The target was CueR, a bacterial transcriptional regulator that senses copper. The site was a largely helical surface, where a hydrophobic patch lay among charged side chains.

Target sequence: MNISDVAKKTGLTSKAIRFYEEKGLVTPPLRSENGYRSYNQQHLDELTLLRQARQVGFNLEECRELIFLFNDPSPAQRRRETPDAGESRGN

Starting nanobody: EVQLVESGGGLVQPGGSLRLSCAASDYISSFNIMGWYRQAPGKGREFVAAILRNGGTVYADSVKGRFTISRDNSKNTVYLQMNSLRAEDTAVYYCAASRERYLLKSYWGQGTQVTVSS

Computed backbone of the complex, before any changes:
């Protein structure tokens, strides 16, 4: 979906969406073959959470921490505090 | 290490209420954000609610007006009061927490099952 579609679905302006991308608050969109920003469901979820937090007065740093916490890997398959060697994670 | 232990889940009828608890092994006042996610089998995780160290709260649109997040520093526990429960609220609910600037690691528990069924 393009930036105009995301703006409608999230209630943000396209300008606000670009601002949040510039500030590194959200995952950067992919680019289509034509160079347009292409957003997926994860981008929509992040921007929706950001809009919700900003509406209740969270500052940008609080929003950044909230987005990070939301984006962490799912705990559904995690063993308690015993990560295995050989996982494909970065570090 | 920080441990978070959720409790209070169970089976409840539509329209019913449950109160989830998240007990932390460290002082909850040391976390900048604590919150709740949920995940139904075969679906992605969904943000539910969060509470800041200063007491500010945020809710997902789908639960606003029905759920209330709160905390009790003396009991080292964060709560999620869930009212007017619906079938779509069925999920495993996870408590999560983040400290400050070292945002490289979050903490969360094993989850507690909430099932809303007629």
């Amino acid at each position: 979906m393009n930036i105009s579609d995301v703006a409608k679905k999230t209630g943000l302006t396209s300008k606000a969406i670009r601002f949040y991308e510039e500030k590194g608050l959200v995952t950067p969109p992919l680019r289509s073959e034509n160079g347009y920003r292409s957003y997926n469901q994860q981008h929509l979820d992040e921007l929706t959470l950001l809009r919700q937090a900003r509406q209740v007065g969270f500052n940008l740093e609080e929003c950044r921490e909230l987005i990070f916490l939301f984006n962490d890997p799912s705990p559904a398959q995690r063993r308690r505090e015993t990560p295995d060697a050989g996982e494909s994670r970065g570090n | 290490e920080v441990q978070l232990v959720e409790s209070g889940g169970g089976l409840v009828q539509p329209g019913g209420s449950l109160r989830l608890s998240c007990a932390a092994s460290d002082y909850i006042s040391s976390f900048n954000i604590m919150g709740w996610y949920r995940q139904a089998p075969g679906k992605g995780r969904e943000f539910v609610a969060a509470i800041l160290r200063n007491g500010g709260t945020v809710y997902a649109d789908s639960v606003k007006g029905r759920f209330t997040i709160s905390r009790d520093n003396s009991k080292n526990t964060v709560y999620l009061q869930m009212n007017s429960l619906r079938a779509e609220d069925t999920a495993v609910y996870y408590c999560a927490a983040s400290r400050e600037r070292y945002l490289l690691k979050s903490y969360w528990g094993q989850g507690t099952q909430v099932t809303v069924s007629s």

Residues are numbered sequentially along each chain, not by an antibody scheme. All structures and binding changes here were computational predictions, not observations.

At the outset, the nanobody's Ile33, Tyr37, Phe47, Leu52 and Val58 covered the patch, which included the target's Phe58, Leu66, Leu69 and Phe70. Each variant was built on the working design, the best so far, and compared with it. Substitutions always refer to the nanobody.

The first variant combined Ile33Phe, Tyr59Arg, Leu104Asp and Ser106Asp, and was strongly disfavored by the calculation. No reliable pose emerged. Ile33 in CDR1 had rested against the target's Glu65, Leu66 and Leu69, where a ring may not fit. Ser106 in CDR3 had hydrogen-bonded to the target's Asp72, which could repel an aspartate.

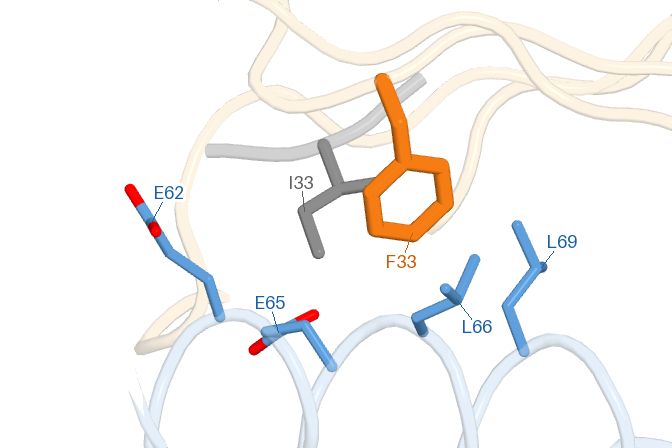
Ile33Phe beside the target's Glu65, Leu66 and Leu69, with the old side chain gray, the new one orange and target residues blue. Dashes in these pictures mark polar contacts in a single prediction; the description keeps to bonds found in a majority of the models.

With Ile33Asn, Val58Met, Leu103Ile and Lys105Met, predicted binding was much weaker. Again the pose was uncertain. Asparagine made a hydrophobic contact position polar, while methionine lengthened a CDR2 side chain nestled among the target's Gln52, Ala53, Val56 and Phe58. Either could have hurt.

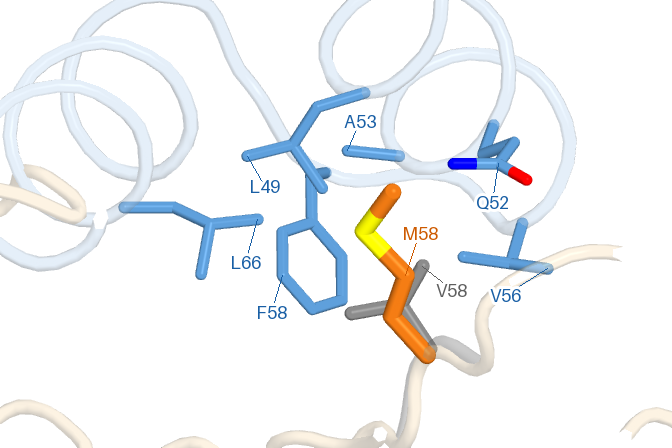
Val58Met, laid onto the earlier pose, near the target's Gln52, Ala53, Val56 and Phe58.

Ser98Asn and Glu100Arg in CDR3 left predicted affinity about unchanged. Asn98 hydrogen-bonded to the backbone of the target's Glu65, but Arg100 found no lasting partner. The pose shifted and the nanobody's Arg45 lost its bond to the backbone of the target's Asn71, perhaps offsetting any gain.

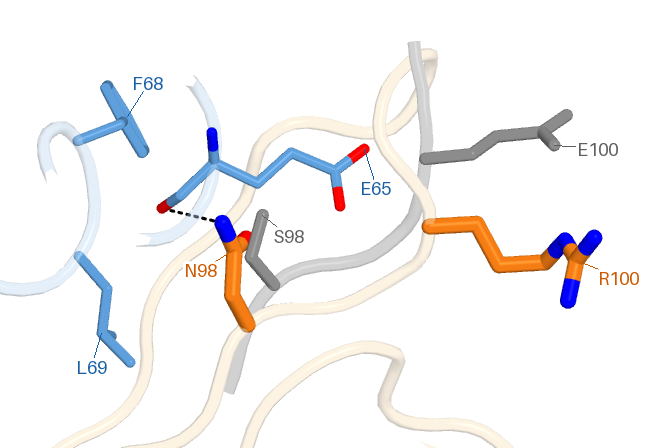
Ser98Asn and Glu100Arg with the target's Glu65, Phe68 and Leu69.

Next came Asn32His, Ala96Pro and Lys105Tyr, and predicted affinity increased. His32 preserved the hydrogen bond to the target's Glu65. Pro96, at the base of CDR3, extended alanine's contact with the target's Leu69 to Phe70. Tyr105 only grazed the target's Arg78. No single cause stood out, and this became the working design.

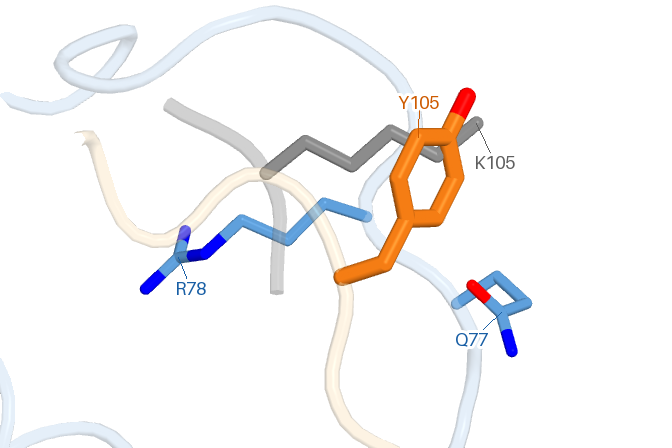
Lys105Tyr near the target's Gln77 and Arg78.

Ile28Thr, His32Asn, Ile33Leu and Gly56Arg together were computed to be favorable. Position 28 stayed out of contact, and the restored Asn32 and new Leu33 kept their predecessors' partners. The clearest change was in CDR2. Where glycine had only brushed the target's Phe58, Arg56 lay against its Gly57 and Phe58 and hydrogen-bonded to its Val56 backbone, a plausible benefit of a long side chain with a donor tip. All four were carried forward.

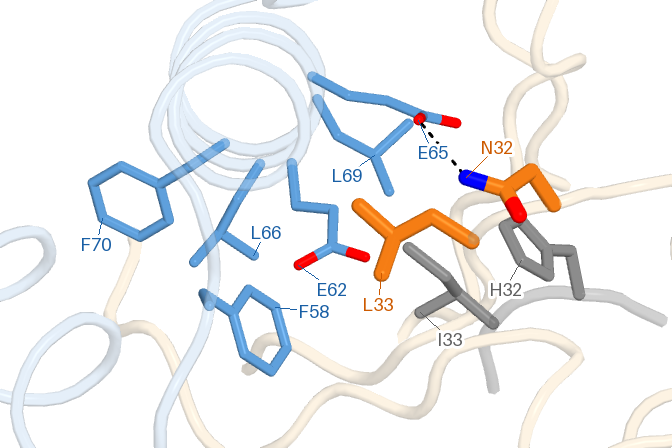
Ile33Leu and His32Asn facing the target's Glu65, Leu66 and Leu69.

For Arg56Gly, Val58Leu and Leu103Ser, predicted affinity decreased sharply. The arginine's contacts went, and position 103 remained unengaged. Leu58 kept valine's neighbors, but the pose moved, and the nanobody's Asp61 lost its salt bridge to the target's Arg51 and its hold on Gln52. The larger leucine may have pried that edge open.

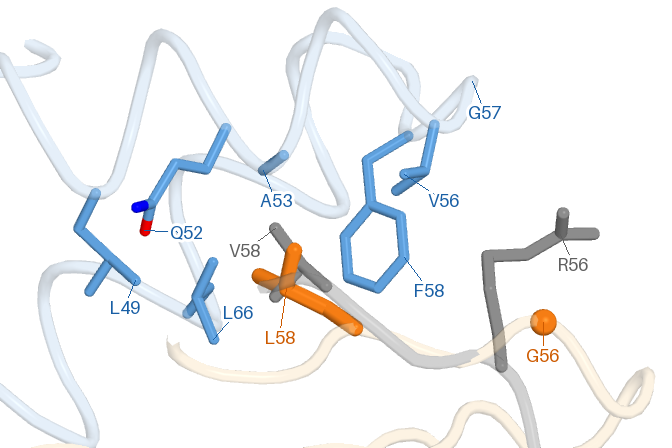
Val58Leu and Arg56Gly near the target's Gln52, Val56, Gly57 and Phe58.

The pair Arg101Tyr and Ser106Thr was disfavored by the calculation. Tyr101 only skimmed the target's Glu61 and Glu65. Thr106 exchanged serine's hydrogen bond to the target's Asp72 for contact with Leu69, and packing loosened elsewhere. Removing a positive charge near acidic residues may also have mattered.

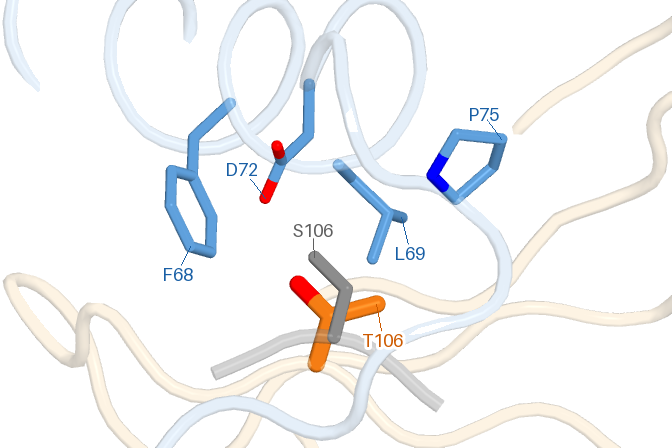
Ser106Thr near the target's Leu69 and Asp72.

Three reversions, Arg56Gly, Pro96Ala and Tyr105Lys, made predicted binding weaker. Ala96 still met the target's Leu69, and position 105 stayed peripheral. The main visible loss was Arg56's hydrogen bond and packing, which supported a role for that arginine without isolating it.

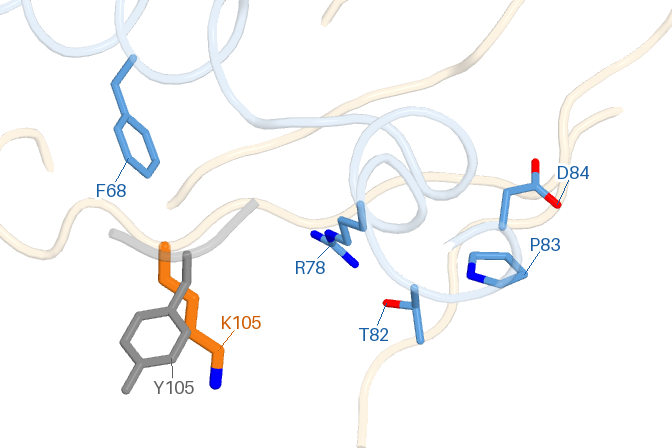
Tyr105Lys near the target's Phe68 and Arg78.

Ala50Tyr, Val58Leu, Leu103Lys and Leu104Arg were computed to be highly unfavorable. Tyr50 in CDR2 gained contact with the target's Leu66 and Leu69, and Leu58 retained valine's partners. Lys103 engaged nothing, while Arg104 largely gave up leucine's packing on the target's Phe68. Crowding or that lost hydrophobic contact might have been responsible, though the contacts hardly explained so large a drop.

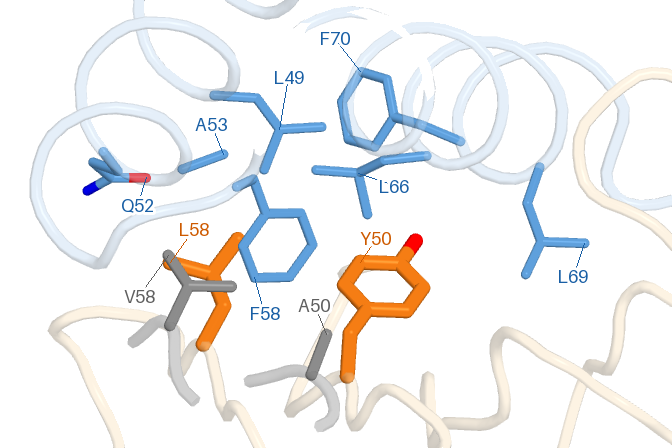
Val58Leu and Ala50Tyr against the target's Phe58, Leu66 and Leu69.

Leu33Arg, Leu52Lys, Tyr59Ile and Tyr102Arg made predicted binding far weaker. Arg33 and Lys52 formed salt bridges with the target's Glu65 and Glu62, respectively, while positions 59 and 102 contributed little contact. However, position 33 left the target's Leu66 and Leu69, and the nanobody's Arg56 lost its packing. The new ion pairs probably could not repay the cost of burying charges where leucines had been.

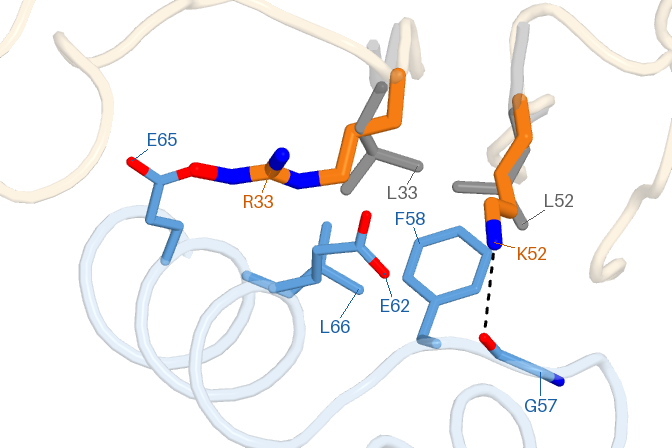
Leu33Arg and Leu52Lys near the target's Glu62 and Glu65, with the old binder laid onto the new pose.

Glu100Ser with Ser106Lys was favored by the calculation. Lys106 gave up serine's bond to the target's Asp72, instead lying along its Phe68 and Leu69 and hydrogen-bonding to the Phe68 backbone. Lysine can do both, having a hydrocarbon stem and a polar tip. Ser100 made little contact but removed a negative charge near the target's Glu65, which may also have helped. Both entered the working design.

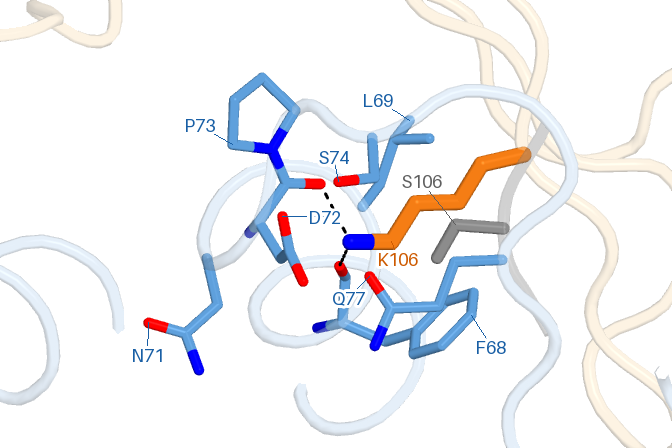
Ser106Lys near the target's Phe68, Leu69 and Asp72.

Predicted affinity decreased with Ser98Asn, Tyr105Gln and Lys106Thr. Asn98 kept serine's hydrogen bond to the target's Glu65, and position 105 remained marginal. Thr106 bonded to the target's Asp72 but lacked lysine's contacts with Phe68 and Leu69, a likely cost. The pose also shifted, separating the nanobody's Ala50 from the target's Phe70.

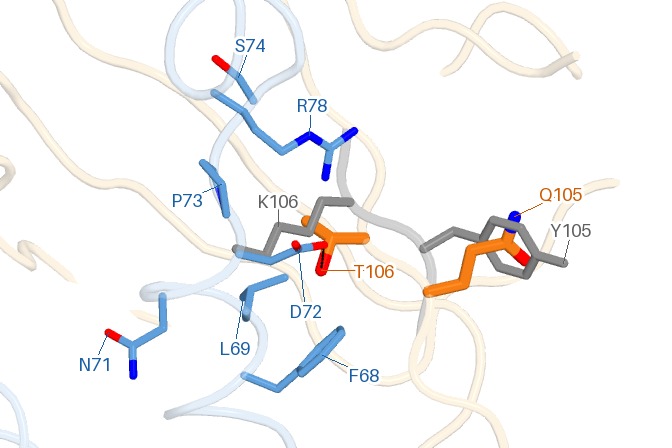
Lys106Thr and Tyr105Gln near the target's Phe68, Leu69 and Asp72.

Gly35Trp and Leu52Tyr were computed to be very unfavorable. No dependable pose was found. Gly35 in CDR1 had sat just within reach of the target's Phe70, and Leu52 against its Phe58 and Glu62, so there was probably too little room for the added rings.

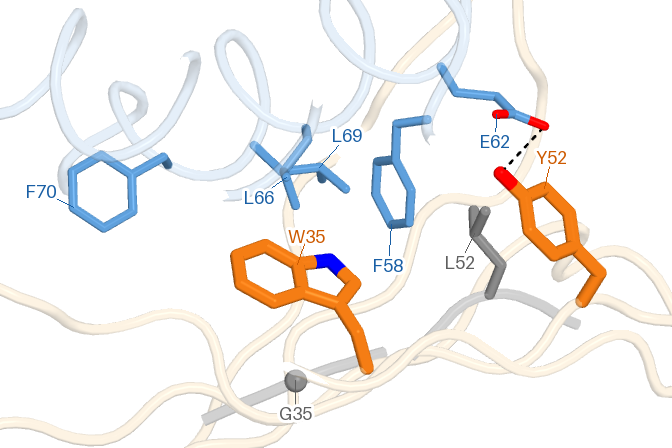
Leu52Tyr and Gly35Trp near the target's Phe58, Glu62 and Phe70.

With Ser98Val and Tyr105Asn, predicted binding was weaker. Val98 packed against the target's Phe68 and Leu69 but could not replace serine's side-chain hydrogen bond to Glu65, and Asn105 stayed at the margin. As the pose shifted, the nanobody's Ala50 again left the target's Phe70. The polar contact may have helped hold the loop in place.

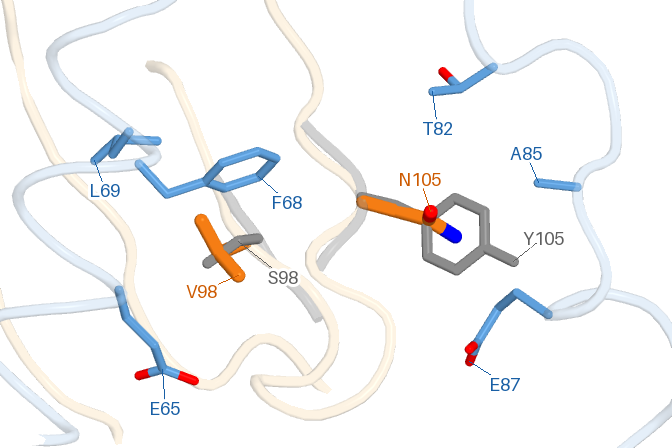
Tyr105Asn and Ser98Val near the target's Glu65, Phe68 and Leu69, with the old binder laid onto the new pose.

Leu33Ile, Leu52Gln and Leu103Ile were disfavored by the calculation. Ile33 kept the same partners, while Ile103 lost leucine's contact with the target's Glu87. Gln52 on the nanobody added a hydrogen bond to the target's Glu62, and Arg56 gained a salt bridge there. These gains were evidently insufficient, perhaps because an amide suited the target's Phe58 less well than leucine did.

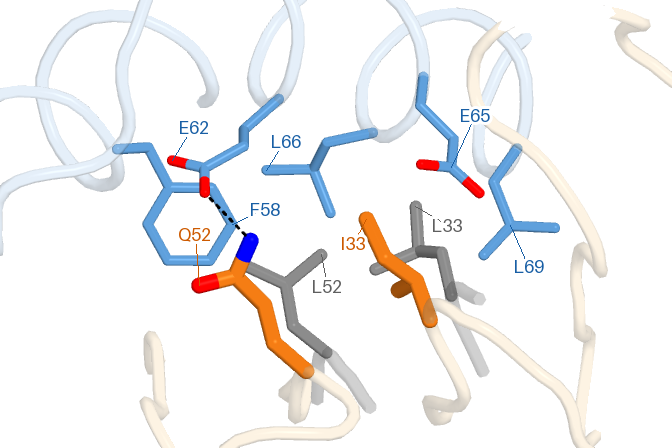
Leu33Ile and Leu52Gln with the target's Phe58, Glu62, Leu66 and Leu69.

Val58Trp with Leu104Phe decreased predicted affinity greatly. The complex could not be modeled with confidence. Tryptophan probably overfilled valine's niche, although the ring at 104, where leucine had met the target's Glu65 and Phe68, could have contributed.

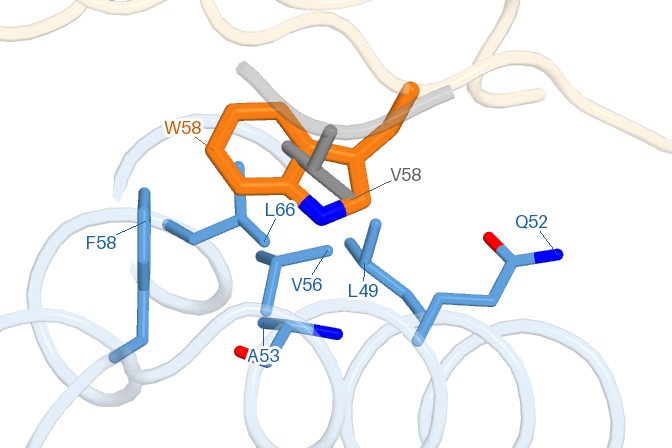
Val58Trp amid the target's Gln52, Ala53, Val56 and Phe58.

After Pro96Ala and Leu103Gly, predicted binding was much the same. In a shifted pose, Ala96 touched the target's Leu69 and Phe70 as proline had, while Gly103 dropped the contact with its Glu87. Neither the proline nor that leucine seemed essential, and the working design stayed as it was.

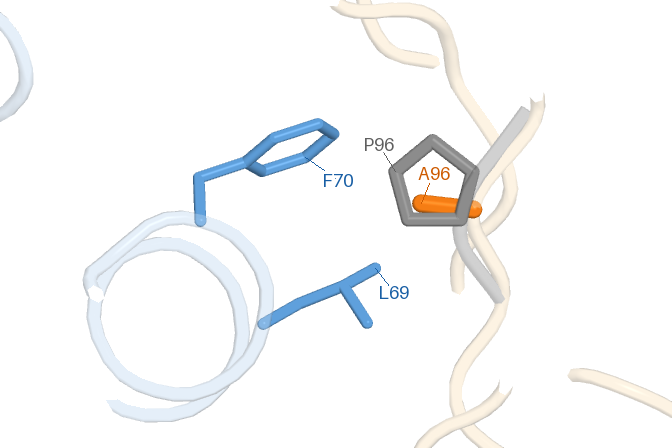
Pro96Ala beside the target's Leu69 and Phe70, with the old binder laid onto the new pose.

Leu52Ala, Val58Ile, Ser98Ile and Ser100Gly were strongly disfavored by the calculation. Ala52 no longer reached the target's Phe58 and Glu62, Ile98 lost the hydrogen bond to its Glu65, and Gly100 made no lasting contact. Ile58 gained the target's Leu49 and Leu66 but left its Val56. The pose moved and the nanobody's Asp61 lost its salt bridge, suggesting that several anchors had slipped together.

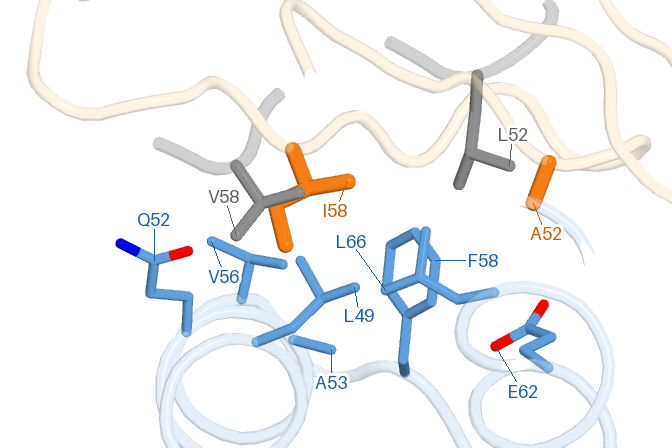
Val58Ile and Leu52Ala near the target's Leu49, Val56, Phe58 and Leu66.

The best design overall carried Ile28Thr, Ile33Leu, Gly56Arg, Ala96Pro, Glu100Ser, Lys105Tyr and Ser106Lys. Its interface was modeled confidently, and its predicted binding was far stronger than the starting nanobody's.

Final sequence: EVQLVESGGGLVQPGGSLRLSCAASDYTSSFNLMGWYRQAPGKGREFVAAILRNGRTVYADSVKGRFTISRDNSKNTVYLQMNSLRAEDTAVYYCPASRSRYLLYKYWGQGTQVTVSS

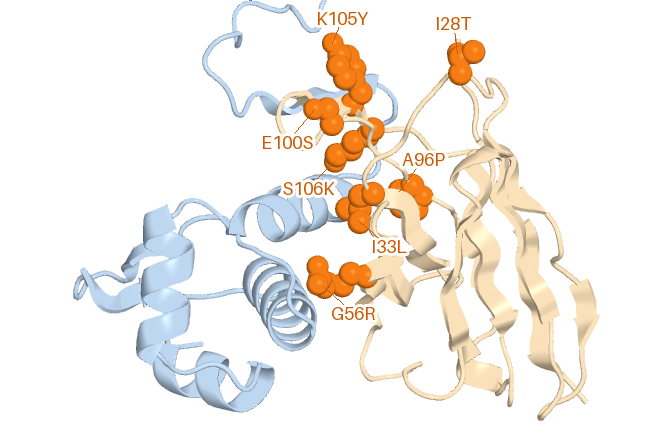
The final complex, with the target pale blue, the nanobody pale orange and side chains that differ from the start as orange spheres.

So what did this target want? Since substitutions came in groups, the lessons for single positions remained inferences. The predictions favored a closely fitted hydrophobic center on the nanobody: Leu33 against the target's Leu66 and Leu69, Leu52 and Val58 around its Phe58, Leu104 on its Phe68, and Tyr37, Phe47 and a compact residue at 96 over its Phe70.

Around that center, they favored Asn32 and Ser98 donating hydrogen bonds to the target's Glu65, and Asp61 pairing with its Arg51. Long, basic side chains at 56 and 106 combined packing with hydrogen bonds to the target's backbone.

The predictions argued against anything larger than valine at 58, bulky rings at 33, 35, 50 or 52, polar or charged replacements for leucines 33, 52 and 104, and hydrophobic replacements for Ser98. Extra salt bridges did not rescue variants that disturbed the hydrophobic center.